Designing a nanobody against SpoVG

How can a binder cover exposed hydrophobic side chains while also accommodating the charged and polar groups among them? That is the problem posed by a helix and its neighbouring strands on SpoVG, a DNA-binding cell septation regulator from Eubacteriales. All structures here are computed, and each outcome reflects how a prediction model scores the interface, with nothing measured.

Target sequence: MQITRVKVRLIPDKPRLKGLSSITLDGDLTINDIKIIQSDGRFFAEFPKHQFAKKNHLEYIVPLNPKTRHMIEGAILQEYWRAITKERDAAIHAG

Starting nanobody: QVQLQESGGGLVQAGGSLRLSCAASGSIYSIAVMGWYRQAPGKEREFVATITSGGRINYADSVKGRFTISRDNAKNTVYLQMNSLKPEDTAVYYCAVLAKVSPGSHRYEAYWGQGTQVTVSS

Predicted complex (target, then binder):
């Protein structure tokens, strides 16, 4: 399974939600509305969830293993990092 | 806690080549993205290249065809082969990673190196 397209749209003026993304798998299936979340300098992708399932926040789309989740998250965050440099939203900390 | 050790910078004439290396060490569970950014004097830090653990690569348009990024997942090391260097490539080059430090988290943190100077003389 290969990611054939990654798109990121930056969302300004939100404390945690930094963008929305979509991925295309094998040129055959697109998953939309994958959220890019930043909290305290930490980043992760959040797959679409059932909004009204209060207890478990069940995802509509579930990566079936850690390798698949890591591959998808890596591609999304890679594109996010590239996009924020273009938008001059780079609060880059010199280490 | 992740530490980044950069090497390979220096002075080179236009048209020349350099190879940058950056090794990540410390408390590392996984590294989703490794890459390079650069900052010339008086300019904003800009994206150069990134590579995922699965081998997905992004380049800035200004370096495509001249720079090659690679990584060794077993060594947690990223490389940047820079060919056909131009004076406008002169900058401090920063290694950057998005890494998890524990298996129980889905969260990545950004870590940055201290930078290595690349100077391209005409």
């Amino acid at each position: 399974m290969q990611i054939t397209r990654v798109k990121v749209r930056l969302i300004p003026d939100k404390p945690r939600l930094k963008g929305l993304s979509s991925i295309t798998l094998d040129g055959d299936l697109t998953i939309n509305d994958i959220k890019i979340i930043q909290s305290d300098g930490r980043f992760f992708a959040e797959f679409p969830k059932h909004q009204f399932a209060k207890k478990n926040h069940l995802e509509y789309i579930v990566p079936l293993n850690p390798k698949t989740r890591h591959m998808i998250e890596g591609a999304i965050l890679q594109e996010y990092w590239r996009a924020i440099t273009k938008e001059r939203d780079a609060a880059i900390h010199a280490g | 806690q992740v530490q980044l050790q950069e090497s390979g910078g220096g002075l080179v004439q236009a048209g020349g080549s350099l190879r940058l290396s950056c090794a990540a060490s410390g408390s590392i569970y996984s590294i989703a993205v490794m890459g390079w950014y650069r900052q010339a004097p008086g300019k904003e830090r800009e994206f150069v290249a990134t590579i995922t653990s699965g081998g997905r690569i992004n380049y800035a348009d200004s370096v495509k065809g001249r720079f090659t990024i690679s990584r060794d997942n077993a060594k947690n090391t990223v490389y940047l082969q820079m060919n056909s260097l131009k004076p406008e490539d002169t900058a401090v080059y920063y290694c950057a990673v998005l890494a998890k430090v524990s298996p129980g988290s889905h969260r990545y943190e950004a870590y940055w190196g201290q930078g290595t100077q690349v100077t391209v003389s005409s």

Numbering runs sequentially along each chain, not by an antibody scheme. Every swap is in the binder, whose binding loops are CDR1, CDR2 and CDR3.

Q: What does Arg56Phe do in CDR2?

A: Predicted affinity decreases from that of the starting design. Arg56 hydrogen-bonds to the backbone of target Ile3, rests on target Ala75 and bonds through its own backbone to target Gln78. A phenyl ring cannot donate a hydrogen bond, which may explain the loss, but the variant has no reliable pose to inspect.

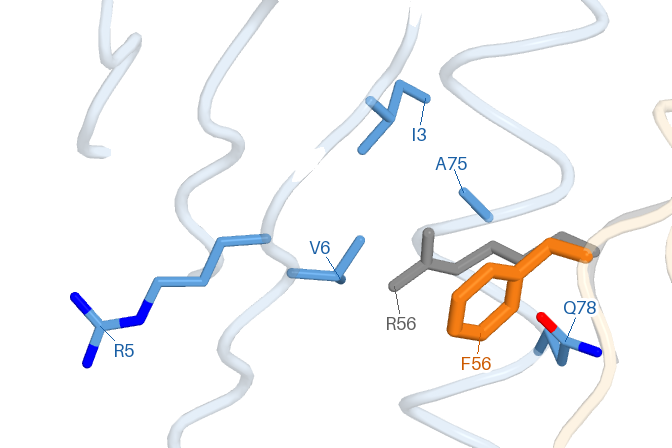
Arg56Phe laid onto the earlier pose near target Ile3, Ala75 and Gln78, with the old side chain gray, the new one orange and target residues blue. Dashes in these pictures mark polar contacts in a single prediction; only those that persist from model to model count as bonds in the text.

Q: How does Ala96Gly in CDR3 fare?

A: It is a poorer predicted binder and cannot be placed confidently. Ala96 touches target Trp81, so removing its methyl group may uncover the indole ring or loosen the loop.

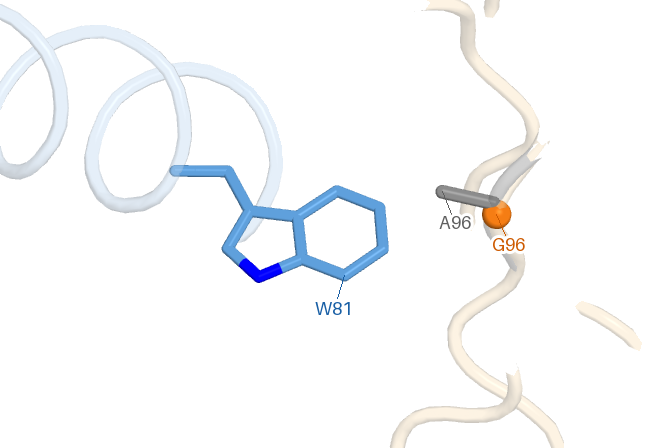
Ala96Gly laid onto the earlier pose beside target Trp81.

Q: What about Ile57Met in CDR2 with Ala110Val in CDR3?

A: The pair is inferior by the score. Beforehand, Ile57 only grazes target Gln78, while Ala110 lies against target Trp81. Valine might crowd that ring, but the new pose is uncertain and neither swap is tested alone.

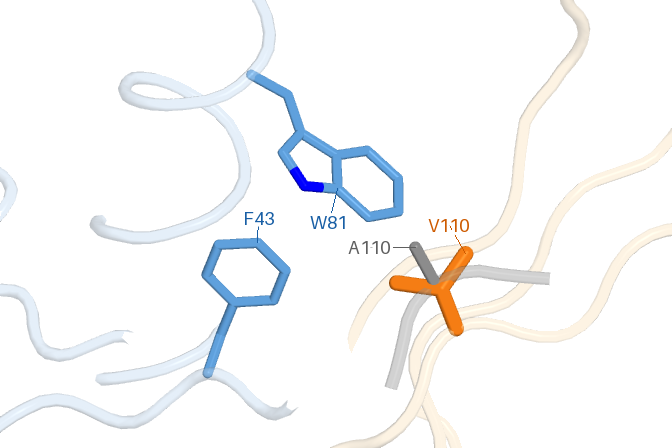
Ala110Val with target Phe43 and Trp81.

Q: What follows from Leu98His in CDR3?

A: The variant is predicted to bind far worse. Leu98 sits among target Phe43, Leu77 and Trp81. No dependable pose emerges, but this hydrophobic cluster probably offers histidine's polar nitrogens little to replace the water they would lose.

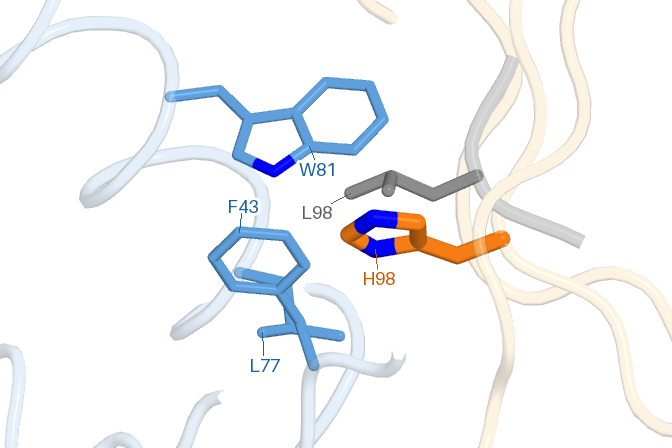
Leu98His among target Phe43, Leu77 and Trp81.

Q: How does Ala32Gly in CDR1 compare?

A: It is less likely to bind, by the model. Ala32 merely brushes target Gly74, and the variant's placement is unclear, so contacts explain little. Extra loop flexibility is one possible cause.

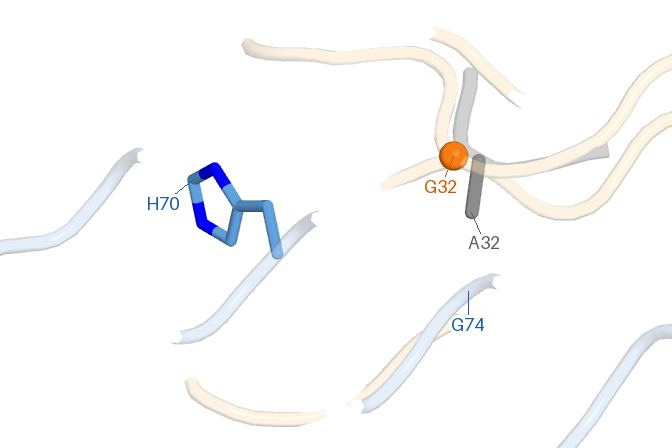
Ala32Gly near target His70 and Gly74.

Q: And Ile31Thr, next door?

A: Predicted affinity decreases, so the starting design remains the best design so far. Ile31 has no consistent target contact and the variant lacks a trustworthy pose, leaving the loss unexplained by contacts.

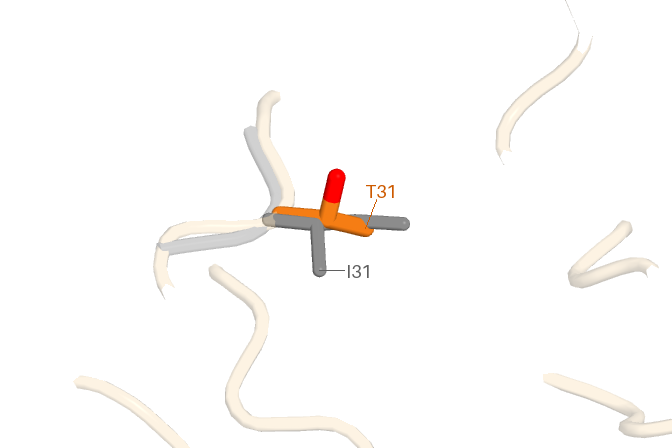
Ile31Thr, with no target residue close enough to draw.

Q: What does Ala32Leu do in CDR1?

A: It is predicted to bind better and becomes the best design so far. Where alanine hardly reaches target Gly74, leucine lies across target His70, Glu73 and Gly74, plausibly filling the hollow that glycine leaves on the helix. Elsewhere, binder Tyr108 gains a hydrogen bond to target Glu73, and binder Arg107 is no longer near the like charge of target Arg16.

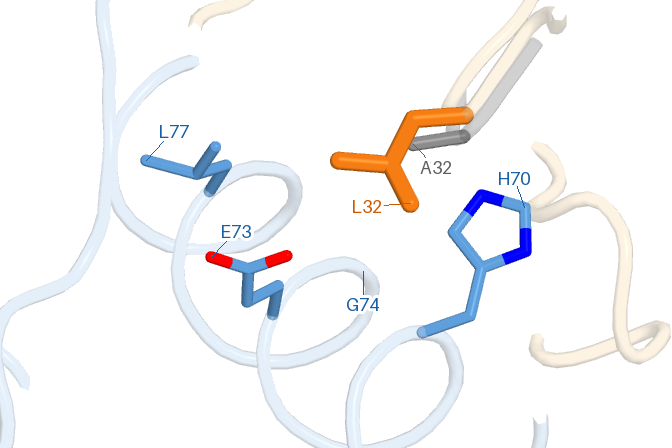
Ala32Leu with target His70, Glu73, Gly74 and Leu77.

Q: With Leu32 in place, what comes of Ala96Phe in CDR3?

A: Predicted affinity increases, and the swap is kept. Both residues meet target Trp81, but an aromatic ring can cover more of the indole, an inference that also fits glycine's poor showing. The gain comes despite lost contacts elsewhere, including binder Tyr108's hydrogen bond to target Glu73.

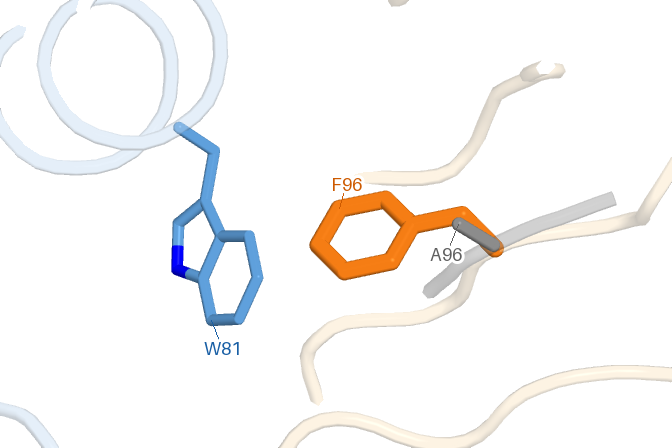
Ala96Phe beside target Trp81.

Q: How do Asn58Leu in CDR2 and Arg107Tyr in CDR3 fare together?

A: This variant is superior by the score, and both swaps carry forward. Leu58 keeps asparagine's contact with target Gln78 and adds target Arg82, whose hydrocarbon stem may suit leucine. Tyr107 lies on target Arg42 and Phe44 as arginine does, adding a hydrogen bond to Arg42. Binder Tyr108 also regains its bond to target Glu73. Neither swap can take sole credit.

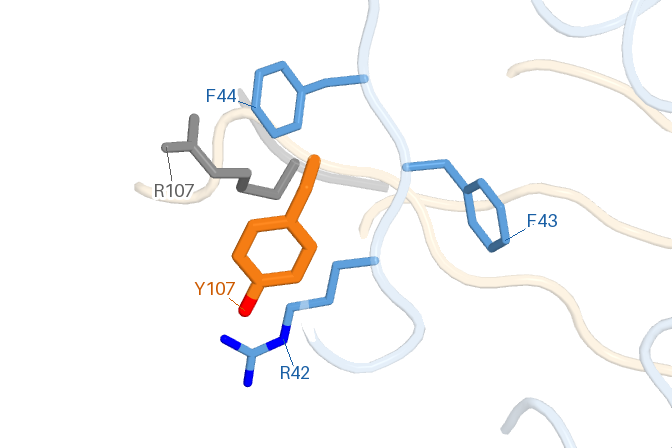
Arg107Tyr with target Arg42, Phe43 and Phe44.

Q: What if CDR3 takes His106Tyr, Tyr107Arg, Glu109Gln and Ala110Pro at once?

A: Predicted affinity is about the same, and the swaps are not kept. Tyr106, like histidine, only skims the target. Arg107 hydrogen-bonds to target Ser39 instead of Arg42, Gln109 bonds to target Arg42, and Pro110 touches target Phe43 as well as Trp81. Binder Tyr108 loses its bond to target Glu73 and its contact with target Leu77, so gains and losses may cancel.

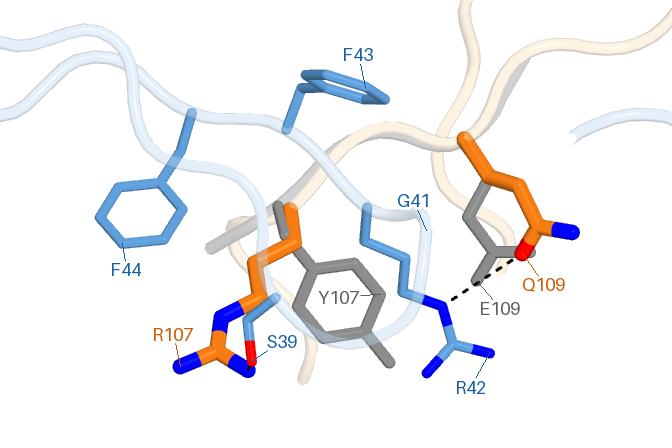
Tyr107Arg and Glu109Gln with target Ser39, Arg42 and Phe44.

Q: What does His106Arg do alone in CDR3?

A: It is level by the score and is set aside. Arginine makes fuller contact with target Phe44 than histidine does, but brings a positive charge near target Lys49, perhaps offsetting the benefit.

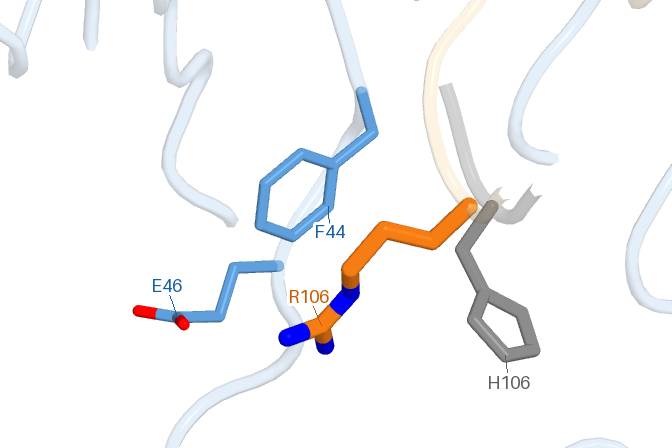
His106Arg near target Phe44 and Glu46.

Q: How does Thr52Gly in CDR2 turn out?

A: It is predicted to bind worse and is dropped. Threonine rests against target Gly74 and Gln78, whereas glycine keeps only a faint touch on Gln78. Binder Arg56 also loses its hydrogen bond to the backbone of target Ile3, suggesting that a side chain here helps seat the loop.

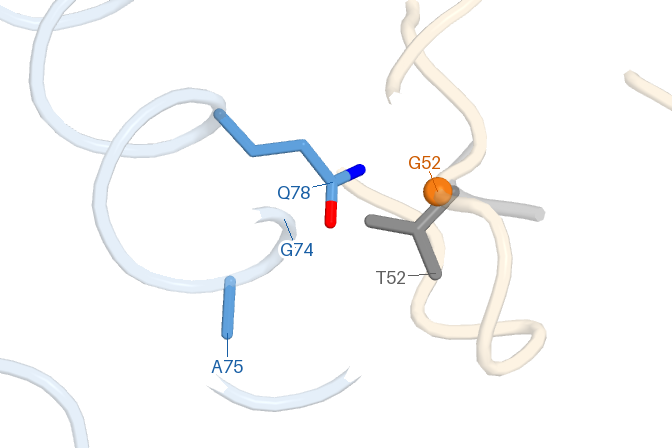
Thr52Gly with target Gly74, Ala75 and Gln78.

Q: And Thr52Val at the same position?

A: The model finds it about as likely to bind, and threonine stays. Valine has a similar branched shape and preserves the contacts with target Gly74 and Gln78. Set beside the glycine result, this suggests that bulk matters more than the hydroxyl.

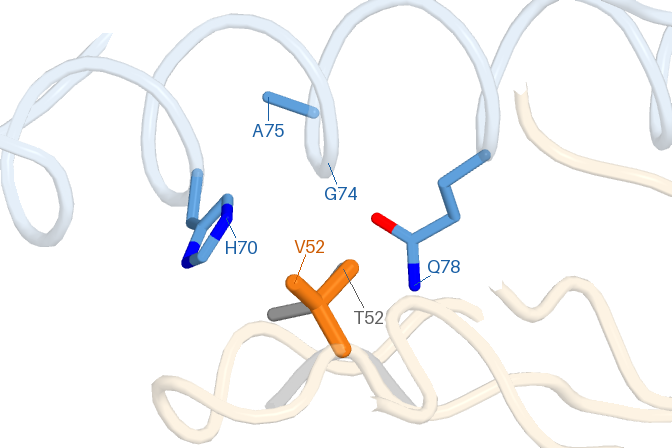
Thr52Val with target His70, Gly74, Ala75 and Gln78.

Q: What happens with Leu32Gly in CDR1?

A: Predicted affinity hardly moves, and leucine is retained. Glycine gives up target His70, Glu73 and Leu77 and scarcely reaches Gly74. Meanwhile, binder Val33 meets target Gly74 and binder Lys100 hydrogen-bonds to target His70. Such compensation, or the swaps adopted in between, may explain why size here matters in the starting design but little in this one.

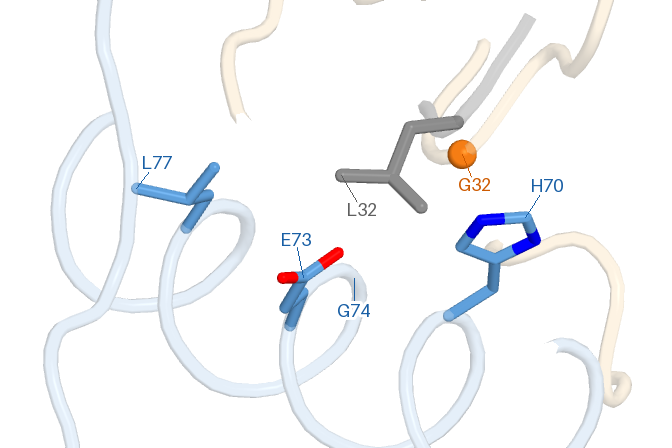
Leu32Gly with target His70, Glu73, Gly74 and Leu77.

Q: How does Leu98Val in CDR3 compare?

A: It is a comparable predicted binder and is not adopted. Leucine presses against target Leu77 and Trp81, which valine only just reaches. Given the histidine result, nonpolar character may matter more than size, although that swap is made in a design without binder Phe96.

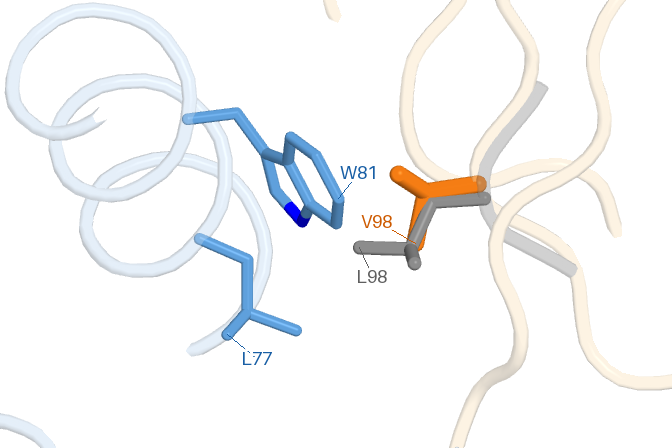
Leu98Val beside target Leu77 and Trp81.

Q: What of Ser30Leu and Val33Ile in CDR1, Gly54Ala in CDR2 and His106Arg in CDR3?

A: The combination is a better predicted binder and becomes the best design so far. Leu30 and Ala54 reach target His70 and Met71 respectively, from positions with no stable contact before. Ile33 keeps target Gln78 and adds Leu77, which binder Leu32 releases. Arg106 again meets target Phe44 near Lys49. Since His106Arg alone is neutral, wider nonpolar coverage of the helix is the likelier cause, though the other swaps cannot be separated.

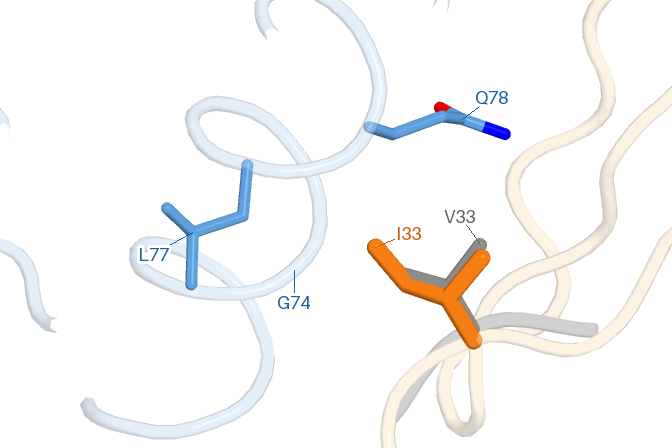
Val33Ile with target Gly74, Leu77 and Gln78.

Q: What do Tyr107His and Tyr111Phe do in CDR3?

A: The score is essentially unchanged, and neither is kept. His107 stays against target Arg42 and Phe44 but loses target Ser39. Binder position 111 makes no lasting target contact with either ring.

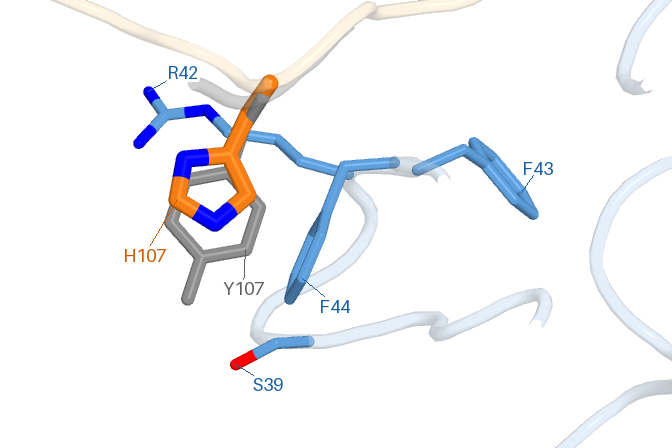
Tyr107His with target Ser39, Arg42 and Phe44.

Q: How does Leu30Ile in CDR1 fare?

A: It is predicted to bind about as well, so leucine stays. Both isomers lean on target His70, which seems indifferent to where the side chain branches.

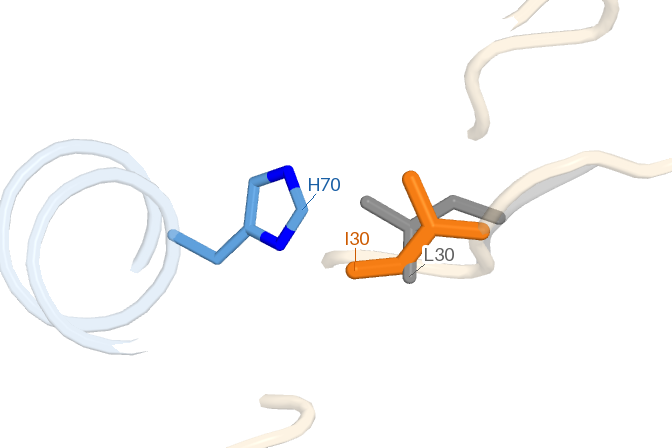
Leu30Ile beside target His70.

Q: What comes of Tyr107Asp in CDR3?

A: Predicted affinity holds steady, and tyrosine remains. Aspartate loses target Ser39 and Phe44 but still touches Arg42. Opposite charges might compensate, though no salt bridge appears, and the position may simply be permissive.

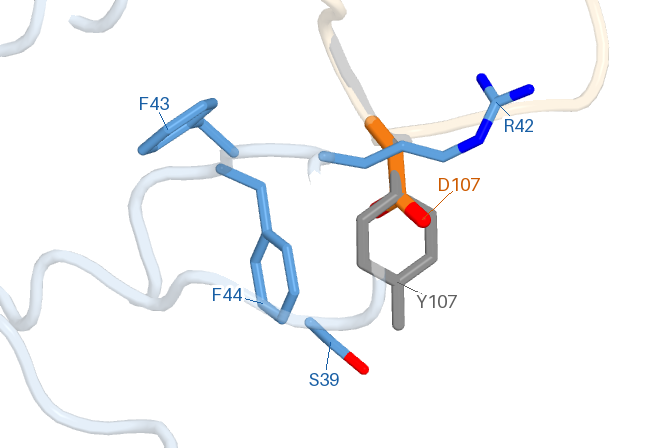
Tyr107Asp with target Ser39, Arg42 and Phe44.

Q: Which design is best overall?

A: It carries Ser30Leu, Ala32Leu, Val33Ile, Gly54Ala, Asn58Leu, Ala96Phe, His106Arg and Arg107Tyr. It is predicted to bind far better than the start, with a confidently modelled interface.

Final sequence: QVQLQESGGGLVQAGGSLRLSCAASGSIYLILIMGWYRQAPGKEREFVATITSAGRILYADSVKGRFTISRDNAKNTVYLQMNSLKPEDTAVYYCFVLAKVSPGSRYYEAYWGQGTQVTVSS

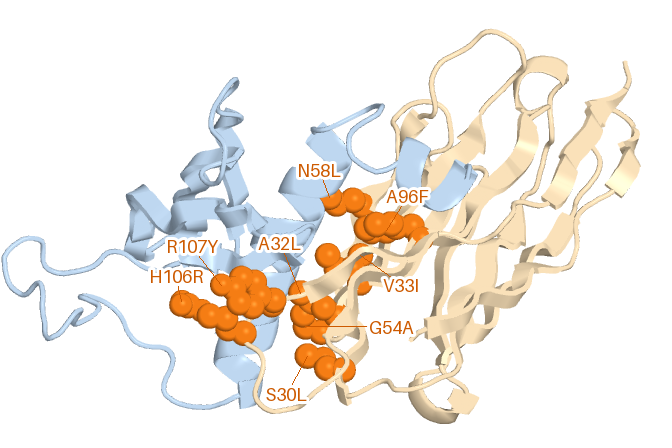
The whole final complex, with the target pale blue, the binder pale orange and side chains that differ from the start as orange spheres.

Q: What does this target want from a binder?

A: The predictions favor nonpolar cover along the helix. Target Trp81 and Leu77 suit an aromatic ring at binder position 96 and an aliphatic residue at 98, while target Gly74 and Gln78 suit a small branched residue at 52. Nonpolar side chains at binder positions 30, 33, 54 and 58 are favored within combinations, and the benefit of leucine at 32 depends on context.

Hydrogen bonds frame this patch in both the starting and final models: binder Thr50 and Arg56 to target Gln78, Arg56 to the backbone of target Ile3, and binder Tyr108 to target Phe43, backbone to backbone. Binder positions 106 and 107, facing the strands, accept varied chemistry. The predictions argue against glycine at binder positions 52 and 96 and, at least in the starting design, against Thr31, Gly32, Phe56 and above all a polar histidine at 98.